The target was QueD, a queuosine biosynthesis protein from Sphingomonas.

Target sequence: MRVMVCGSFTATHSCVEGHPHQHEWHVTAWFDALARADARLHRAALDTLLARLDGTTLPADADWNEDIAKQIGLLCNCVKVRVWRQADRLGCEWRPPCSTASS

Starting antibody Fv, with heavy (HC) and light (LC) chains each numbered sequentially: VH: EVQLVESGGGLVQPGRSLRLSCAASGFTFKNADFHWARQVPGKGLEWVSGIFVMVPNPEYADSVKGRFAMSRDNAKNSLYLEMNSLRTEDTALYYCAKEGQPSSNFDFGALDVWGQGTTVTVSS VL: DIQMTQSPSSLSASVGDRVTITCRASQSIDIILSWYQQKPGKAPKLLINSASILQSGVPPWFSGSGSGTDFTLTISSLQPEDFATYYCQQSVKFPWTFGQGTKVEIK

Computed backbone of the complex, before any changes:
């Protein structure tokens, strides 16, 4: 079973060496969950992380949509993360590397 | 084994400065979030500050904001707490602590590993 | 700031007793609450995160419950090694805050 949780945060970034500006990121995260109680744990984890990011300036070397989605996905152990900047109509999705590649 | 070891505590006079260190081992330091907490002997725990991978600026308790500065050195696997303008009420046992990783137990937001603490005494 | 209020401040119980410690938050913290055990002269030890998730190696007679503002740590059958002080802690909002502690003494 996969569970979807969403949230948003507002932060400042300067993705192209120069002009810092503020954006709102809408985040959707997917998790593997066995029960409804697991969904609430995943929601709490995402909410905790997004609350930390809100109102901050992101590191210049990690403030692209792909970087943000990857960091959220790794920190919250997601199976997929989508970030979306509504003002720019731009976003990306991140998935973990195939850990079950039976390598 | 995951381990945190504090050092740098001592006796100092009010208004002086002291630098605490915390050496970490047994995990990937650069991927972890860390905190300082303190405890007056016989009293409860107080959160002091936190430093986070995704956010450049540390967070501080109001009682220490503007006087304490937390930092990390990923090359040395070490954390620091610069304590300036020390007051008698800053006297405590200071712990460094690691925040949990999201990978197994959802202990993000919890302090899953603590050091043994280092004592800071501020008195005339 | 979010104030965390524990009760009781201390209690005495016999081995085998069921012990209940409560923690109340001054505003909703969802399930973002941790419980710590601290024995004299030792650093705190994380017992429970997210209100109800036991840490690895924590004995099965510990459990946690609650959401919103009211939380409970239960020791279903008190053992001699559970003689300690217990703290709750919220991590929803900075500054992070601990409860004032509950000292559990063996009769």
């Amino acid at each position: 079973m996969r569970v979807m949780v969403c949230g948003s945060f507002t932060a400042t970034h300067s993705c192209v060496e120069g002009h810092p500006h503020q954006h709102e990121w809408h985040v959707t995260a997917w998790f593997d969950a066995l029960a409804r109680a697991d969904a609430r744990l995943h929601r709490a984890a995402l909410d905790t992380l997004l609350a930390r990011l809100d109102g901050t300036t992101l590191p210049a070397d990690a403030d692209w949509n792909e970087d943000i989605a990857k960091q959220i996905g790794l920190l919250c152990n997601c199976v997929k993360v989508r970030v979306w900047r509504q003002a720019d109509r731009l976003g990306c999705e991140w998935r973990p590397p195939c850990s079950t590649a039976s390598s | 084994e995951v381990q945190l070891v504090e050092s740098g505590g001592g006796l100092v006079q009010p208004g002086r400065s002291l630098r605490l260190s915390c050496a970490a081992s047994g995990f990937t330091f650069k991927n972890a979030d860390f905190h300082w907490a303190r405890q007056v002997p016989g009293k409860g725990l107080e959160w002091v500050s936190g430093i986070f991978v995704m956010v450049p600026n540390p967070e501080y308790a109001d009682s220490v904001k503007g006087r304490f500065a937390m930092s990390r050195d990923n090359a040395k696997n070490s954390l620091y707490l610069e304590m300036n303008s020390l007051r008698t009420e800053d006297t405590a046992l200071y712990y460094c602590a690691k925040e949990g990783q999201p990978s197994s137990n959802f202990d993000f937001g919890a302090l899953d590993v603590w050091g043994q603490g280092t004592t800071v005494t501020v008195s005339s | 700031d979010i104030q965390m209020t524990q009760s009781p401040s201390s209690l005495s119980a016999s081995v085998g007793d069921r012990v209940t410690i409560t923690c109340r938050a001054s505003q909703s913290i969802d399930i973002i609450l941790s419980w710590y055990q601290q024995k004299p002269g030792k650093a705190p030890k994380l017992l429970i995160n997210s209100a109800s998730i036991l840490q690895s190696g924590v004995p099965p007679w510990f459990s946690g419950s609650g959401s919103g503002t009211d939380f409970t740590l239960t020791i279903s059958s008190l053992q001699p090694e559970d003689f300690a002080t217990y703290y709750c802690q919220q991590s929803v909002k900075f500054p992070w805050t601990f409860g004032q502690g509950t000292k559990v003494e063996i009769k």

All structures and outcomes here were computed predictions, with no experimental check.

With HC F108L, engagement with the target was predicted to be preserved. Leucine kept the ring's contacts with target T48 and L49 but not R52, while HC P56 picked up target L58. A smaller hydrophobic side chain seemed adequate here, but the starting design remained the running best.

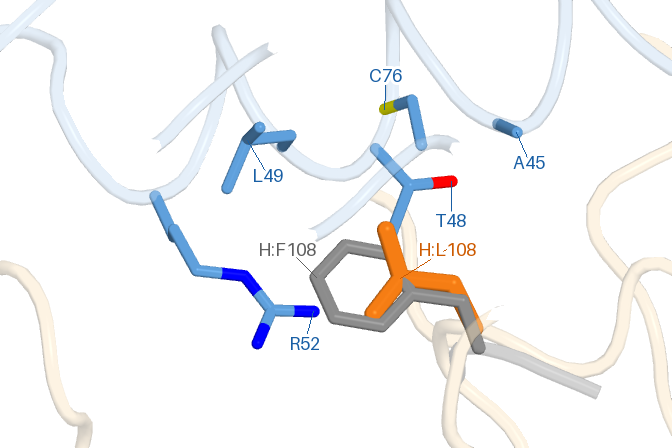
HC F108L, with the old side chain in gray, the new one in orange, and target A45, T48, L49, R52 and C76 in blue. Dashes in these pictures mark polar contacts in a single prediction; the description keeps to bonds found in a majority of the models.

The modelled affinity of the HC V55D mutant came out far behind the running best. Valine had rested against target L53 and T56, and with aspartate the antibody could not be placed reliably. The likely cause was the cost of burying a charge against a largely nonpolar patch.

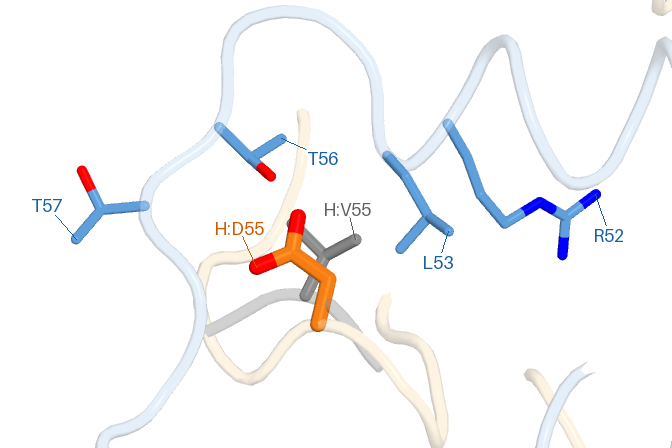
HC V55D beside target R52, L53, T56 and T57.

Under HC F108D, predicted binding was far worse. Phenylalanine had covered target T48, L49 and R52, whereas this mutant gave no dependable bound structure. Since leucine had been tolerated, the position appeared to need hydrophobic bulk more than an aromatic ring.

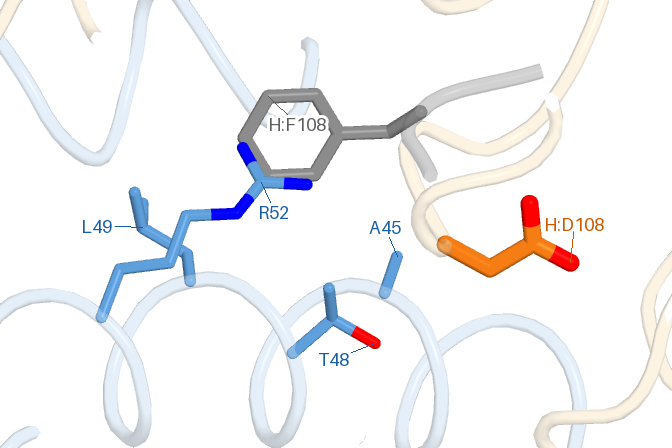
HC F108D with target A45, T48, L49 and R52.

When the binder took on HC P56E, its computed engagement was enhanced. Glutamate retained proline's contacts with target T57 and P59 and added a main-chain hydrogen bond to T57. Proline lacks an amide hydrogen and restricts the backbone, so its removal may have mattered more than the new charge. This mutant became the running best.

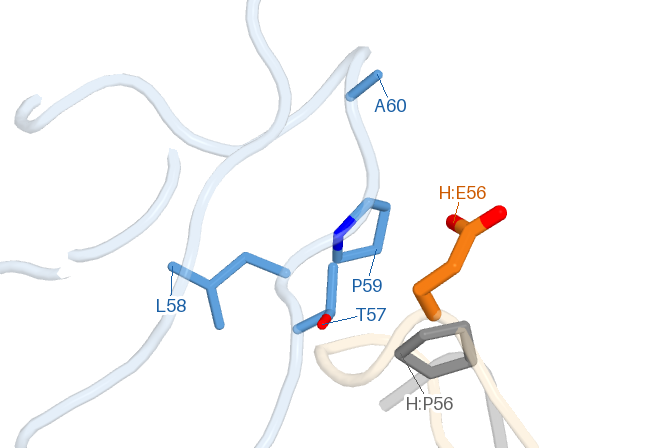
HC P56E alongside target T57, L58, P59 and A60.

Set against the running best, HC G109S came out even in predicted affinity. Glycine had only grazed target R52, whereas serine formed a hydrogen bond to it, and HC P102 also reached target L74. The bond may have done little more than replace one to water, and the substitution was dropped.

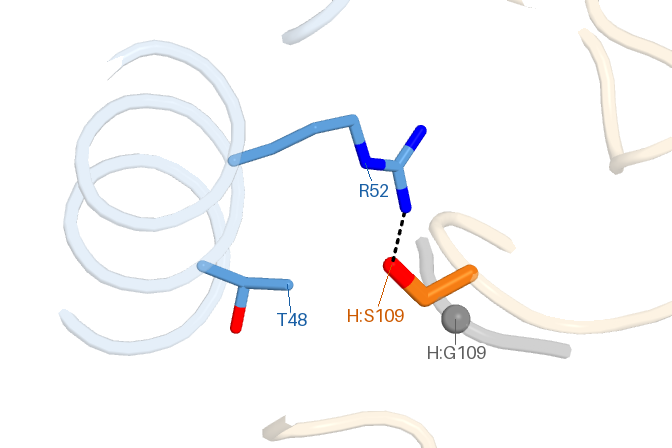
HC G109S near target T48 and R52.

Under HC P102L + LC I32F + LC S91D, modelled binding was worse. HC L102 traded proline's packing against target L75 for a backbone hydrogen bond there and contacts with target A45 and C76. LC F32 settled against target A44, which isoleucine had only brushed, but LC I31 lost that residue. LC D91, like the serine before it, scarcely reached target T48. An unpaired charge could have been costly, though no single substitution could be blamed.

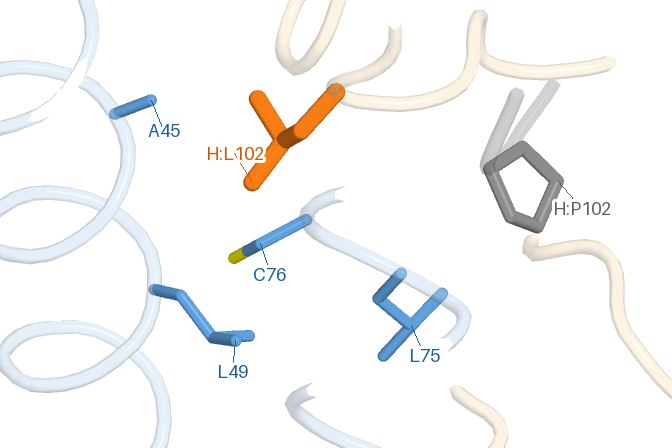
HC P102L with target A45, L49, L75 and C76, the old binder laid onto the new pose.

With HC N105S, engagement was expected to hold steady. Neither side chain made a lasting target contact, which probably explained the tolerance. HC P102 again picked up target L74 without evident benefit, and the running best stood.

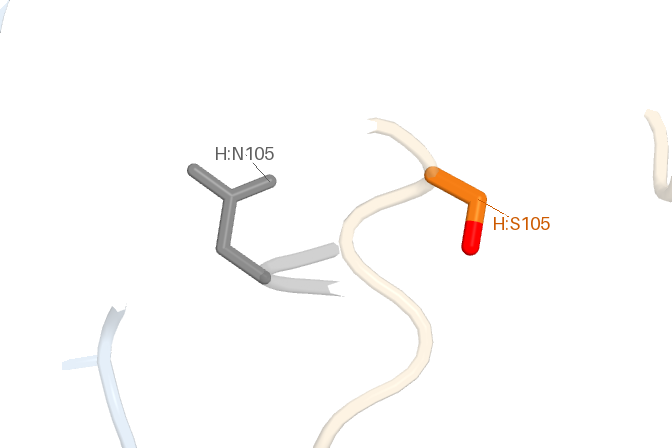
HC N105S, with the old binder superimposed on the new pose and no target residue near enough to draw.

The computed affinity of the LC I53G mutant came out level with the running best. Glycine gave up isoleucine's contact with target L41, while HC P102 gained target N77. The lost contact seemed dispensable, perhaps because other binder residues also covered L41. Isoleucine was retained.

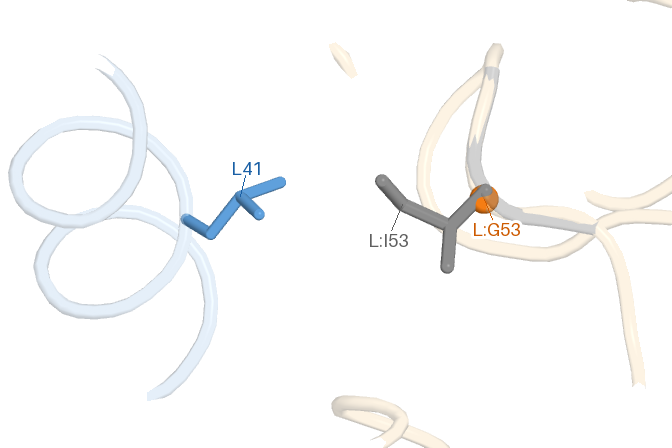
LC I53G next to target L41.

Under HC F52Y + HC M54Y + HC P102L, predicted binding was essentially unaffected. HC Y52 lay against target R52 as phenylalanine had. HC Y54 kept target L49, Q71 and L75, lost L53, I68 and I72, and added packing and a hydrogen bond with R52. HC L102 extended from target L75 to A45, T48, L49 and C76, and HC F108 gained target A44. However, HC D33 lost its salt bridge to target R52, and HC E56 left target P59. Gains and losses plausibly cancelled, and none of the substitutions was kept.

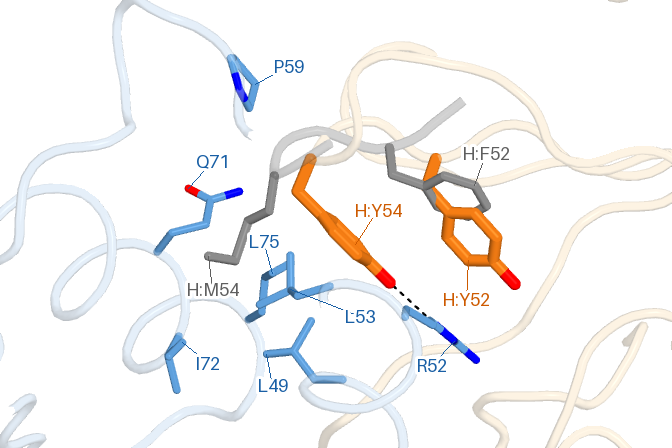
HC M54Y + HC F52Y among target L49, R52, L53, Q71, I72 and L75.

Once the binder took on HC N31K + HC P102F + LC I32V, its modelled engagement improved. Where proline had met only target L75, HC F102 spanned A45, T48, L49, L75 and C76. HC S103 also gained target C76, and HC F108 gained target A44. HC K31 and LC V32 stayed as marginal as their predecessors, skimming target L75 and T48 respectively. The contacts suggested that the ring filled a hydrophobic patch, although this mutant alone could not assign credit. All three substitutions were carried forward.

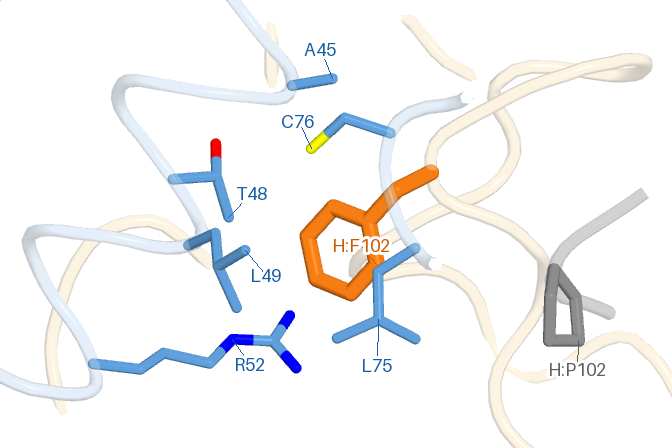
HC P102F with target A45, T48, L49, L75 and C76, the old binder overlaid on the new pose.

The predicted affinity of the LC F94L mutant came out ahead of the running best. Phenylalanine had leaned on target R52, while leucine made no persistent target contact, so the contacts did not explain the gain. The substitution was kept.

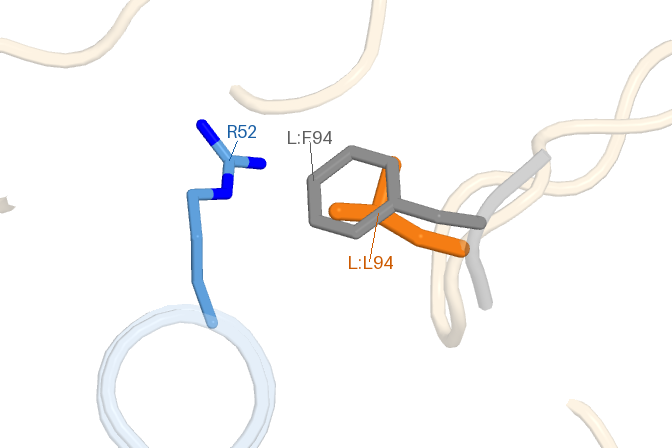
LC F94L near target R52.

Under HC F106E, computed binding was weaker. Glutamate abandoned the ring's contacts with target L41 and H42, and HC S103 came away from target C76. A charged side chain was probably a poor partner for the target leucine.

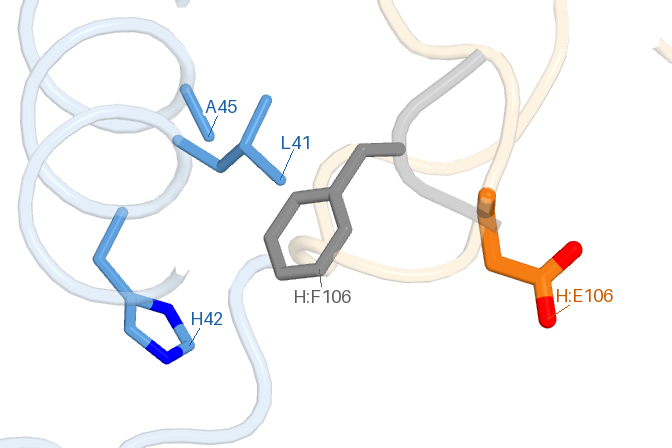
HC F106E with target L41, H42 and A45.

With HC F106L, engagement was predicted to be impaired. Leucine still touched target L41 and H42, and HC S103 gained a backbone hydrogen bond to target L75, but HC F102 lost its packing there. Hydrophobicity alone seemed insufficient at HC 106, where the size or flat face of phenylalanine may have mattered.

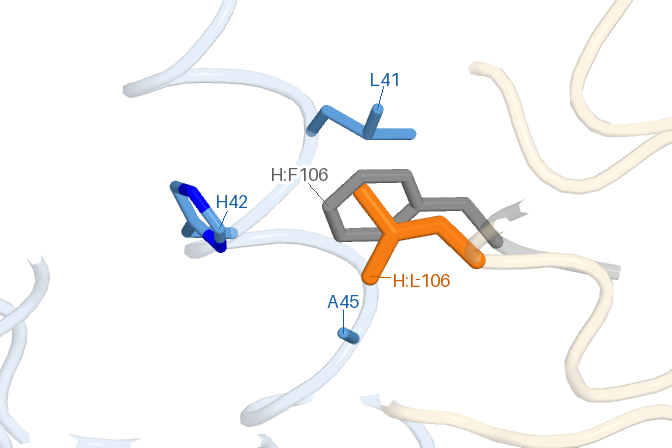
HC F106L beside target L41, H42 and A45.

Set against the running best, HC E99L fell behind in modelled affinity. Leucine made no stable target contact, and the salt bridges from both HC E99 and HC D33 to target R52 disappeared. HC M54 exchanged target L49 for I68, and HC F102 lost target A45. Depriving the arginine of its acidic partners was the likeliest cost.

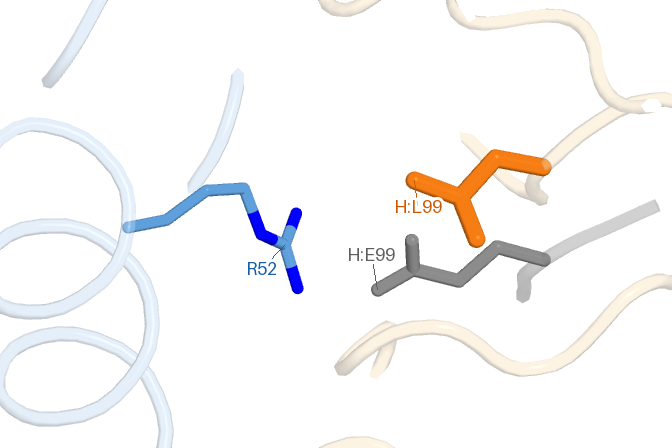
HC E99L with target R52.

Under HC F108G, expected binding was worse. The ring had by then been lying on target A44, A45 and T48, whereas glycine hardly reached T48. HC F102 lost target A45 and HC S103 lost target C76, although HC M54 gained target I68. Bulk at HC 108 apparently helped seat the rest of its loop.

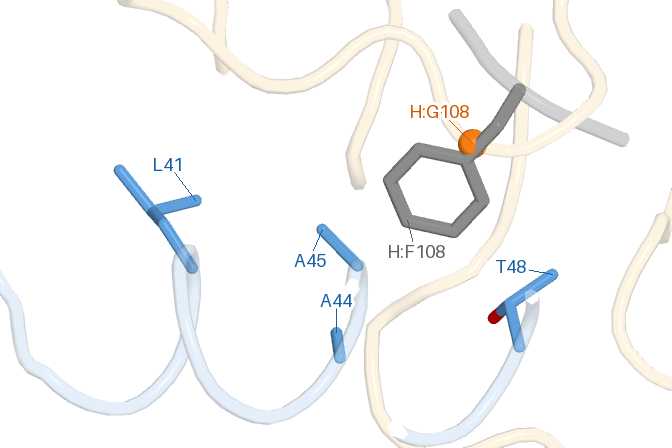
HC F108G near target L41, A44, A45 and T48.

When the binder took on the reversion HC F102P, its predicted engagement declined. Proline held target L75 and C76 but gave up A45, T48 and L49. HC F108 shifted from target A44 and A45 back to L49 and R52, HC S103 lost target C76, and HC M54 gained target I68. By isolating HC 102, this mutant supported a role for phenylalanine in the earlier combined gain.

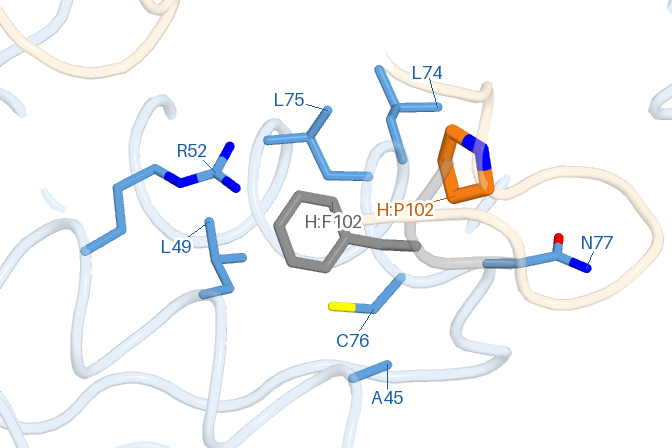
HC F102P among target A45, L49, R52, L75 and C76.

The computed affinity of the HC F52Y mutant came out even with the running best. Either ring rested on target R52, and the hydroxyl added no evident interaction, while HC F102 lost target L75. Phenylalanine stayed at HC 52.

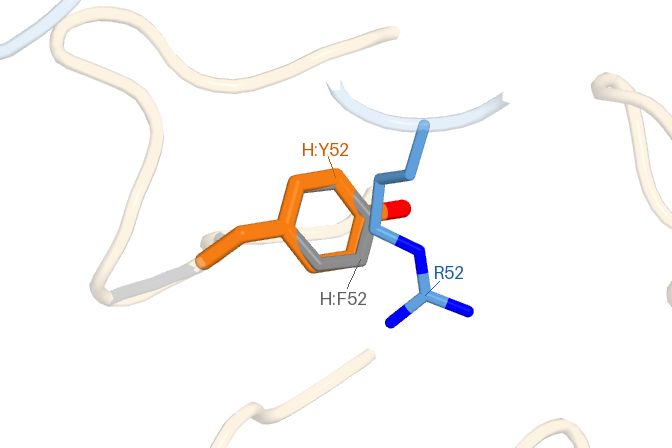
HC F52Y beside target R52.

The best design overall carried HC N31K + HC P56E + HC P102F + LC I32V + LC F94L. It was predicted to bind far better than the starting antibody, with moderate confidence in the modelled interface.

Final sequence: VH: EVQLVESGGGLVQPGRSLRLSCAASGFTFKKADFHWARQVPGKGLEWVSGIFVMVENPEYADSVKGRFAMSRDNAKNSLYLEMNSLRTEDTALYYCAKEGQFSSNFDFGALDVWGQGTTVTVSS VL: DIQMTQSPSSLSASVGDRVTITCRASQSIDIVLSWYQQKPGKAPKLLINSASILQSGVPPWFSGSGSGTDFTLTISSLQPEDFATYYCQQSVKLPWTFGQGTKVEIK

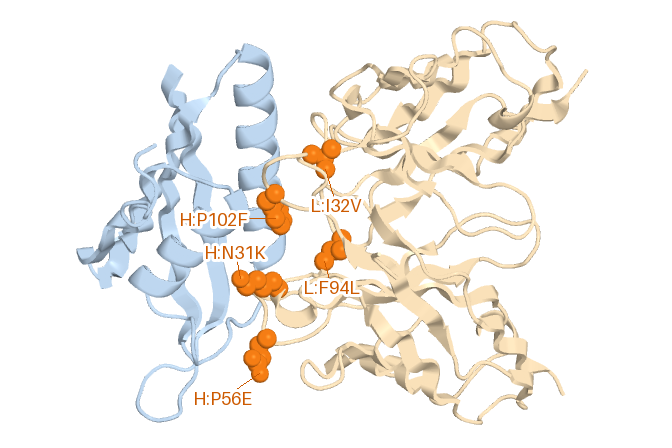
The whole final complex, with the target in pale blue, the binder in pale orange and side chains that differ from the start as orange spheres.

Taken together, the predictions favored hydrophobic coverage of the target's helices by CDR-H3. Phenylalanine was preferred at HC 102, over target A45, T48, L49, L75 and C76, and at HC 106, against target L41 and H42, where even leucine fell short. HC 108 needed nonpolar bulk, with leucine an adequate substitute in the starting background. Around target R52, the predictions favored the acidic pair HC D33 and E99, and accepted either phenylalanine or tyrosine at HC 52. In CDR-H2, the best design kept HC M54 on the patch around target L49, L53 and L75, kept valine at HC 55, and had a residue at HC 56 able to form a backbone hydrogen bond with target T57.

The predictions disfavored aspartate at HC 55 or 108 most strongly, and also glutamate at HC 106, glycine at HC 108, proline at HC 56 or 102, and leucine in place of the acid at HC 99. HC 105, HC 109 and LC 53 tolerated the substitutions tried without gaining from them, while leucine was favored at LC 94 for reasons the contacts left open.